# Nanobody substitutions against a bacterial DUF2442 protein

A phenylalanine, set in a loop between an isoleucine and an aspartate, marks the site examined here on a bacterial DUF2442 domain-containing protein. The binder is a 125-residue nanobody. All structures and binding changes are computed predictions, with no laboratory measurement behind them.

Target sequence: MKPHHHVSDLKFENDFLIVTIDGETKRYALKEISPILLNAPTAARNIFDISPSGYGIHWPVLDEDISIDGLLGIRHAPHRKKESALSNRLAQ

Starting nanobody: QVQLVESGGGVVQTGDSLMLSCTVSGHTSSIFALGWFRQTPRKQREFVAAITTDEDYTIYGNSVKGRFTVSRDNAKNMVYLRMNSLKPEDTAVYFCAVYNRVPDSGLNLSNPDYWGQGTQVTVSS

In silico complex, binder last:
């Protein structure tokens, strides 16, 4: 199977989500991408399921989902696509 | 470095209950979570349940939620799967699984580090 994105090495540091997407390490402030993850107990947010299809990450204890394309849109836009991209990810 | 031995499988009827056990031995101090997978003759391995060692968080696959209960005995290095309201669709080889703690990393439920040899559960209609 050819995944949509290759996602690995997910961890958390100082209220940031750190993840490697398509060979590049990305950093995302939790307050910008998921208040649920920001306010979660550390043990709960460290339990996740990275979709083998490469479309998303699921946190089963928290019932939270983040799409990979949504993350990349936040980091990719030189003209800053702000909260609307995150709102689309939360509608999943 | 970790050895896993499942037990408790067998043949039961629809609606019955069954409890599986897994004894974990070897170097157990780094274990972060213990769980169960199952595999049918269709060769797809399916996540069943897991329990973490730190906060006793339990996670269940959608097909077993509400019917199965995962638990553990810290002193004996054992993990259990209590299976209630069994259905023919639950027929599978059940594997014990262990997730080791990786420094500065979380737990990806799709990637256990060690597997047992499995125990057969057969549910007759």
């Amino acid at each position: 199977m050819k995944p949509h994105h290759h996602v690995s090495d997910l961890k958390f540091e100082n209220d940031f989500l750190i993840v490697t997407i398509d060979g590049e390490t990305k950093r995302y402030a939790l307050k910008e991408i998921s208040p649920i993850l920001l306010n979660a107990p550390t043990a709960a947010r460290n339990i996740f399921d990275i979709s083998p299809s490469g479309y998303g990450i699921h946190w089963p204890v928290l019932d939270e989902d983040i799409s990979i394309d949504g993350l990349l849109g936040i980091r990719h836009a030189p003209h800053r696509k702000k909260e609307s991209a995150l709102s689309n990810r939360l509608a999943q | 470095q970790v050895q896993l031995v499942e037990s408790g499988g067998g043949v039961v009827q629809t609606g019955d209950s069954l409890m599986l056990s897994c004894t974990v031995s070897g170097h157990t101090s780094s274990i972060f979570a213990l769980g169960w997978f199952r595999q049918t003759p269709r060769k797809q391995r399916e996540f069943v349940a897991a329990i973490t060692t730190d906060e006793d968080y339990t996670i269940y696959g959608n097909s077993v939620k509400g019917r199965f209960t995962v638990s553990r005995d810290n002193a004996k290095n054992m993990v259990y799967l209590r299976m209630n309201s069994l259905k023919p669709e639950d027929t599978a080889v059940y594997f014990c699984a262990v997730y080791n703690r990786v420094p500065d990393s979380g737990l990806n439920l799709s990637n256990p580090d060690y597997w047992g040899q499995g125990t057969q559960v057969t549910v007759s209609s």

Numbering is sequential along each chain and follows no antibody scheme. Every substitution is in the binder, and each mutant is built on and compared with the running best, initially the starting nanobody.

## Tyr57 to Lys and Asn108 to Asp

Tyr57 lies in CDR2 and Asn108 in CDR3. Neither has assignable contacts, because the starting nanobody cannot be placed reliably on the target. Predicted affinity is essentially unchanged, and the mutant is set aside. Asp108 rests against target Phe48 and Ile50, while Lys57 finds no lasting partner.

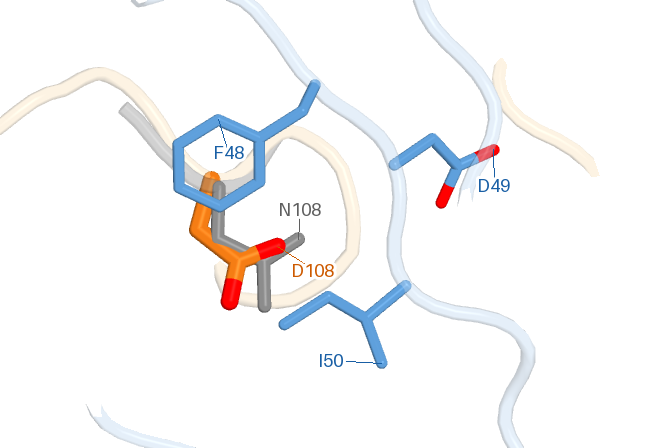
Asn108 to Asp beside target Phe48, Asp49 and Ile50, with the old side chain gray, the new one orange and target residues blue. Only one of the repeated predictions is pictured each time, with dashes for its possible hydrogen bonds; the discussion ignores those that don't recur across predictions.

## Leu107 to Phe and Leu109 to Thr

These CDR3 leucines, also without known partners, give way to an aromatic ring and a small polar side chain. Predicted affinity falls. The mutant has no dependable binding geometry from which to read a cause.

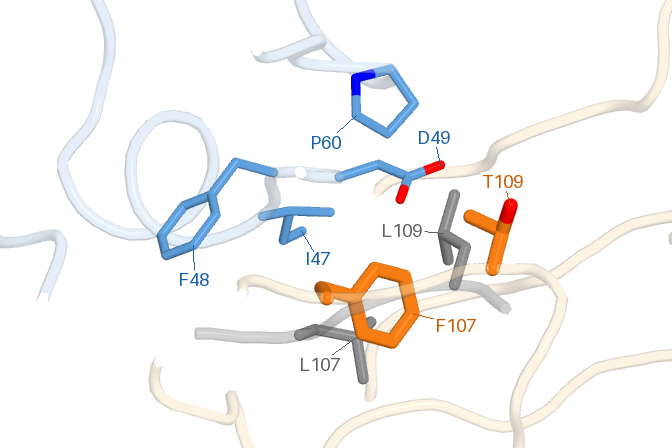
Leu107 to Phe and Leu109 to Thr near target Ile47, Phe48, Asp49 and Pro60, with the old binder overlaid on the new pose.

## Ser105 to Asp and Asn108 to Ser

This mutant adds a negative charge to the unplaced CDR3 and shortens residue 108. The pair is predicted to impair binding. Docking remains uncertain, so contacts offer no explanation.

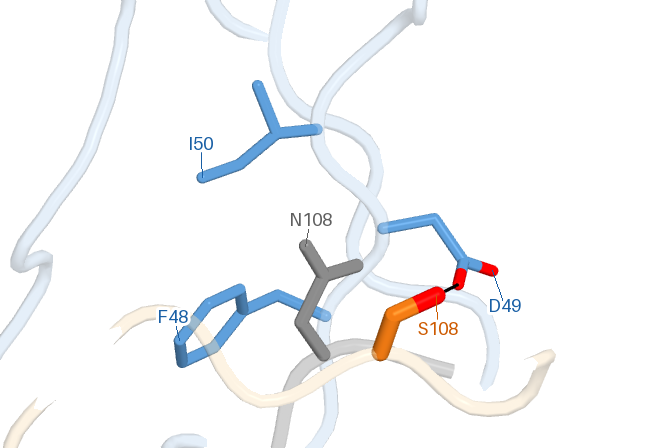
Asn108 to Ser near target Phe48, Asp49 and Ile50.

## Gly106 to Met and Leu109 to Phe

Both substitutions add hydrophobic bulk to CDR3, at positions with no established contacts. Predicted affinity is lower, and the extra nonpolar surface does not settle the nanobody on the target.

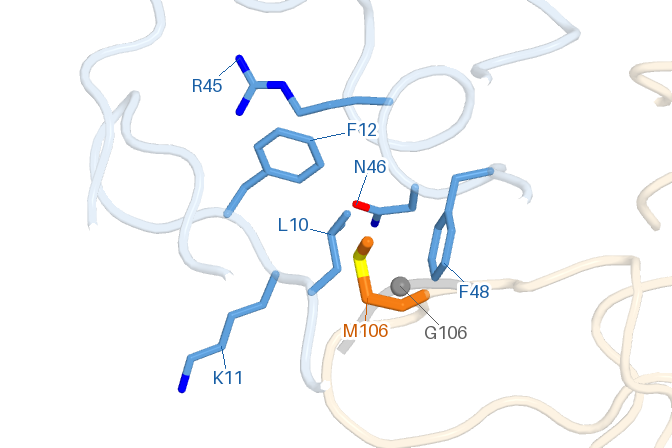
Gly106 to Met near target Leu10, Lys11, Phe12, Arg45, Asn46 and Phe48.

## Leu107 to Phe

Here phenylalanine alone replaces the unplaced Leu107. Predicted affinity holds about level, and the starting nanobody remains the running best. The complex is still undefined, but the comparison suggests that the earlier double mutant's decline involves Thr109.

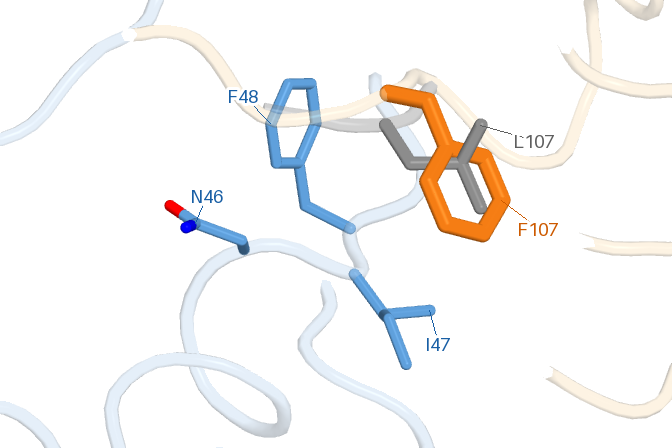
Leu107 to Phe near target Asn46, Ile47 and Phe48.

## Thr52 to Leu and Leu109 to Tyr

Larger side chains replace Thr52 in CDR2 and Leu109 in CDR3, neither of which has a known partner. The combination is predicted to diminish binding. No trustworthy interface emerges, and the two effects cannot be separated.

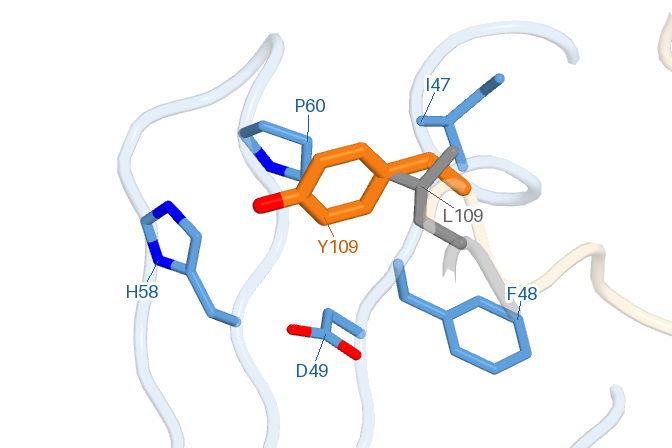
Leu109 to Tyr near target Ile47, Phe48, Asp49, His58 and Pro60.

## Tyr57 to Arg and Ile59 to Arg

Positive charges replace an aromatic and an aliphatic residue in CDR2, whose contacts are so far unknown. Predicted affinity falls. With the nanobody's position still unresolved, the structure supplies no reason.

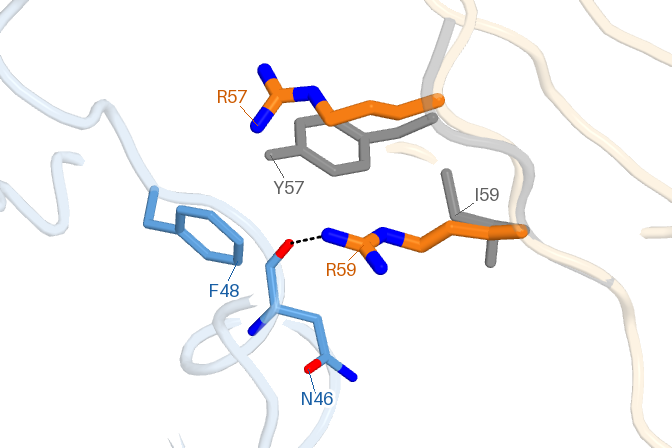
Tyr57 to Arg and Ile59 to Arg with target Asn46 and Phe48, the old binder overlaid on the new pose.

## Glu55 to Asp and Ile59 to Asn

In the same unplaced loop, an acidic side chain shortens and a hydrophobic one turns polar. This mutant has lower predicted affinity and again docks ambiguously. Like the previous mutant it lacks Ile59, which hints at a role for that residue without establishing one.

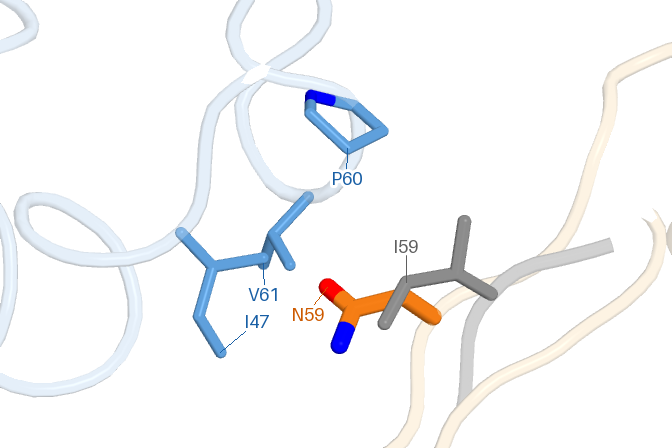
Ile59 to Asn near target Ile47, Pro60 and Val61.

## Leu107 to Val

Leu107, still without defined contacts, becomes a shorter, beta-branched residue. Predicted affinity rises sharply, and the mutant becomes the running best.

The nanobody now adopts a well-defined position. Val107 forms backbone-to-backbone hydrogen bonds with target Asn46 and Phe48, and its side chain lies against target Ile47. Valine favors an extended backbone, so it probably helps CDR3 pair with this stretch like a beta strand, more readily than leucine or phenylalanine does.

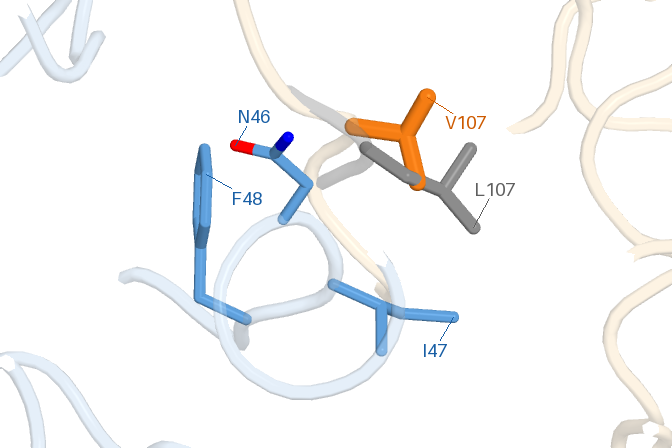
Leu107 to Val beside target Asn46, Ile47 and Phe48.

## Tyr57 to Leu and Asn108 to Val

In the running best, Tyr57 covers target Ala43, Ala44 and Val61. Asn108 touches target Phe48 and Ile50 and hydrogen-bonds to the Ile50 backbone. Replacing both is predicted to impair binding severely.

Leu57 keeps the alanines but loses Val61, and Val108 keeps only Phe48, its side chain being unable to hydrogen-bond. Either loss could account for the decline. New contacts from binder Leu109 to target Pro60, and from the binder Ser110 backbone to target Asp49, do not compensate.

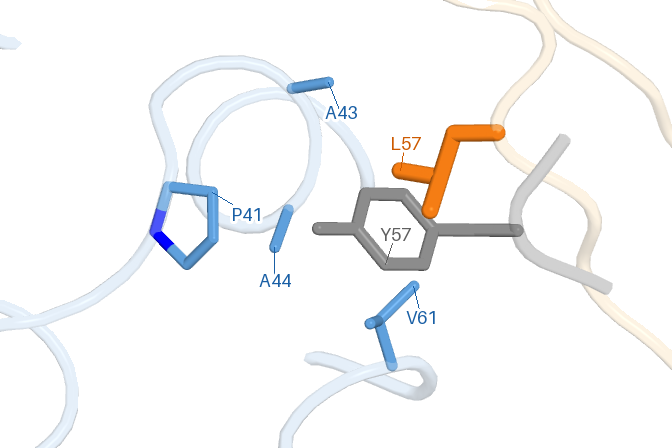
Tyr57 to Leu beside target Pro41, Ala43, Ala44 and Val61.

## Gly106 to Ala and Asn108 to Arg

Gly106 only grazes target Leu10, Asn46 and Phe48, while Asn108 holds its contacts with target Phe48 and Ile50. Predicted affinity is much higher, and both substitutions are carried forward.

Ala106 nestles against the residues that glycine grazed and gains a backbone-to-backbone hydrogen bond with Leu10. Arg108 still lies along Phe48 and Ile50, forms a salt bridge with target Asp49 and hydrogen-bonds to the backbone of target Val7. Hydrogen bonds from binder residue 108 to the Ile50 backbone and from binder Ser105 to the Leu10 backbone are lost. Both closer packing and charge pairing plausibly contribute, but their shares are unknown.

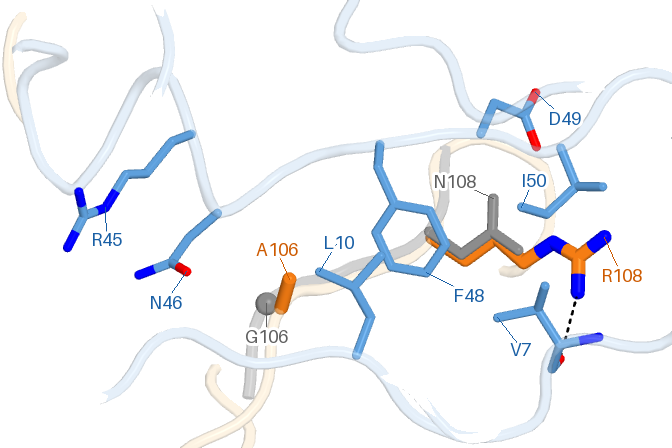
Gly106 to Ala and Asn108 to Arg among target Val7, Leu10, Arg45, Asn46, Phe48, Asp49 and Ile50.

## Tyr57 to Thr and Ser110 to Arg

Tyr57 now spans target Pro41, Ala43, Ala44 and Val61, and Ser110 in CDR3 hydrogen-bonds to target Asp49. Predicted affinity falls steeply. Thr57 reaches only Val61, whereas Arg110 meets Asp49 in a salt bridge. The lost ring packing may outweigh the new charge pair, although arginine could carry a cost of its own.

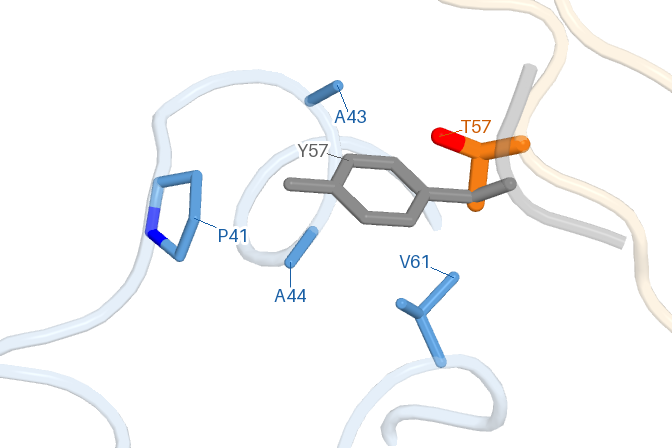
Tyr57 to Thr beside target Pro41, Ala43, Ala44 and Val61.

## Phe32 to Pro and Ser110 to Asn

Phe32 in CDR1 sits against target Ala43, Asn46 and Ile47, while Ser110 bonds to target Asp49. The substitutions are predicted to diminish binding greatly, and the complex loses its defined arrangement. Proline removes an aromatic surface and constrains the backbone, a likely liability, but Asn110 may share responsibility.

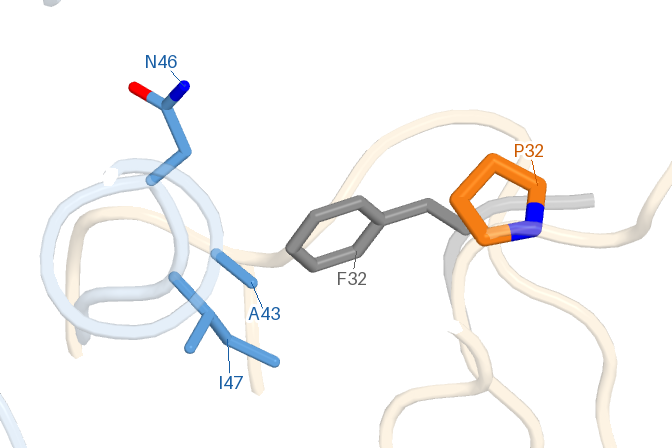
Phe32 to Pro near target Ala43, Asn46 and Ile47, with the mutant overlaid on the earlier design's pose.

## Tyr57 to Pro

This single substitution removes the ring that lies across target Pro41, Ala43, Ala44 and Val61. Predicted affinity is lower. Pro57 retains only Val61, and small contact gains by binder Arg108, Leu109 and Ser110 do not make up the difference. As with leucine and threonine, the smaller side chain seems unable to span this nonpolar patch.

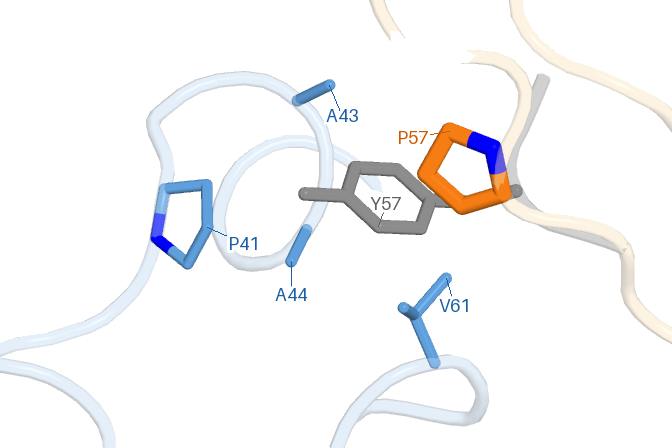
Tyr57 to Pro beside target Pro41, Ala43, Ala44 and Val61.

## Ser105 to Tyr and Arg108 to Ser

Ser105 hydrogen-bonds to target Asp9, and Arg108 engages target Val7, Phe48, Asp49 and Ile50. Predicted affinity scarcely moves, so the running best stands. Tyr105 leans on target Asp9 and Lys11, while Ser108 touches only Phe48. The salt bridge disappears, as does the hydrogen bond from binder Ser110 to Asp49. A gain at 105 may be cancelling a loss at 108.

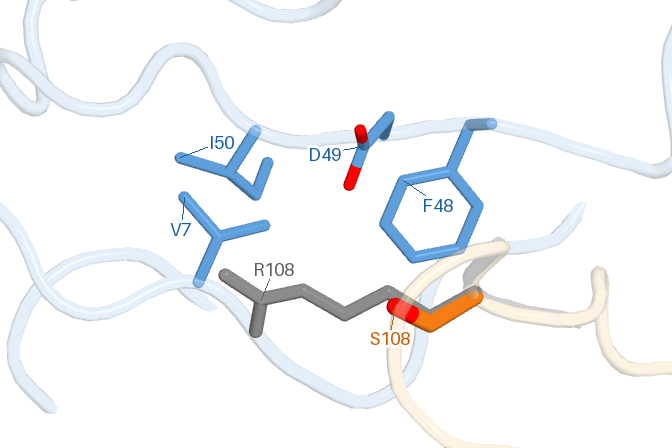
Arg108 to Ser near target Val7, Phe48, Asp49 and Ile50.

## Tyr57 to Ser and Leu109 to Arg

Tyr57 covers its nonpolar patch, and Leu109 contacts target Ile47 and Asp49 while pairing its backbone with that of target Phe48. Predicted affinity is far lower, and the nanobody can no longer be placed with confidence. Making both positions polar probably strips hydrophobic packing from two parts of the interface at once.

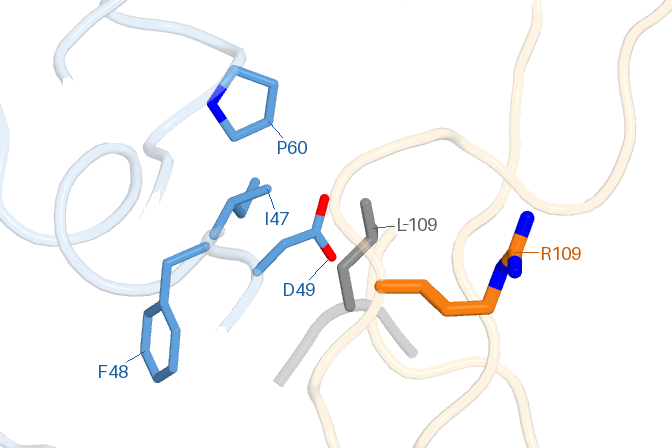
Leu109 to Arg near target Ile47, Phe48, Asp49 and Pro60.

## Pro103 to Gly and Ser105 to Tyr

Pro103 in CDR3 has no persistent target contact, and Ser105 bonds to target Asp9. The pair is predicted to boost binding and enters the running best.

Tyr105 again lies against target Asp9 and Lys11, this time with Arg108 retained. Gly103 makes no steady contact, but binder Arg101 now touches and hydrogen-bonds to target Asn46, and binder Asp54 meets target Ala43. Glycine may let the loop relax while tyrosine adds contact area, though neither substitution is tested alone.

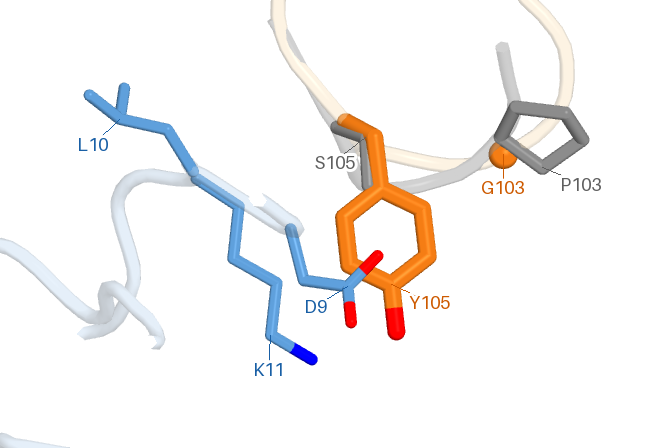
Ser105 to Tyr and Pro103 to Gly near target Asp9, Leu10 and Lys11.

## Val107 to Tyr

Val107 pairs with the backbone of target Asn46 and Phe48 and rests on target Ile47. Predicted affinity falls, and valine is kept. Tyr107 preserves the backbone bonds but loses the Ile47 contact. Binder Arg101 also leaves Asn46, and binder Tyr57 leaves target Pro41. The bulky ring probably fits poorly and shifts its neighbors, consistent with valine also outperforming leucine and phenylalanine.

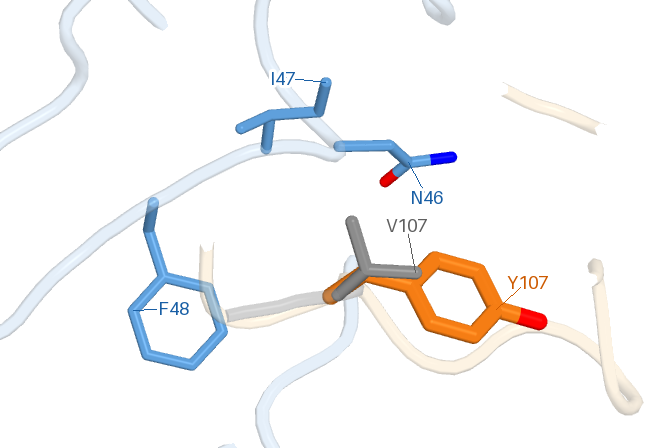
Val107 to Tyr beside target Asn46, Ile47 and Phe48.

## The best design and the target's preferences

The best design carries Pro103 to Gly, Ser105 to Tyr, Gly106 to Ala, Leu107 to Val and Asn108 to Arg, all in CDR3. Its predicted affinity is far higher than that of the starting nanobody, and its interface is modelled with confidence.

Final nanobody: QVQLVESGGGVVQTGDSLMLSCTVSGHTSSIFALGWFRQTPRKQREFVAAITTDEDYTIYGNSVKGRFTVSRDNAKNMVYLRMNSLKPEDTAVYFCAVYNRVGDYAVRLSNPDYWGQGTQVTVSS

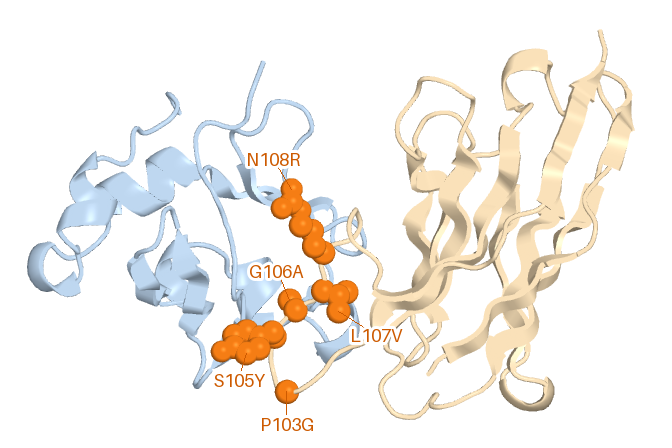
The final complex, with the target pale blue, the binder pale orange and side chains that differ from the start as orange spheres.

The predictions favor a CDR3 that pairs its backbone with target Leu10, Asn46 and Phe48 through binder residues 106, 107 and 109. The clearest preference is for compact, beta-branched valine at 107, against target Ile47. In combination with other substitutions, they also favor alanine at 106, arginine at 108 opposite target Asp49, tyrosine at 105 over target Asp9 and Lys11, and flexible glycine at 103. Binder Ser110 and Arg101 supply hydrogen bonds to target Asp49 and Asn46, respectively.

Around this core, the predictions favor keeping broad nonpolar contacts: binder Tyr57 across target Pro41, Ala43, Ala44 and Val61, binder Ile59 against target Ile47, Pro60 and Val61, and binder Phe32 and Leu109 against target Ile47. They argue against larger side chains at 107 and smaller ones at 57. Replacing Phe32, Ile59, Leu109 or Ser110 also looks unfavorable, although that evidence comes only from double mutants.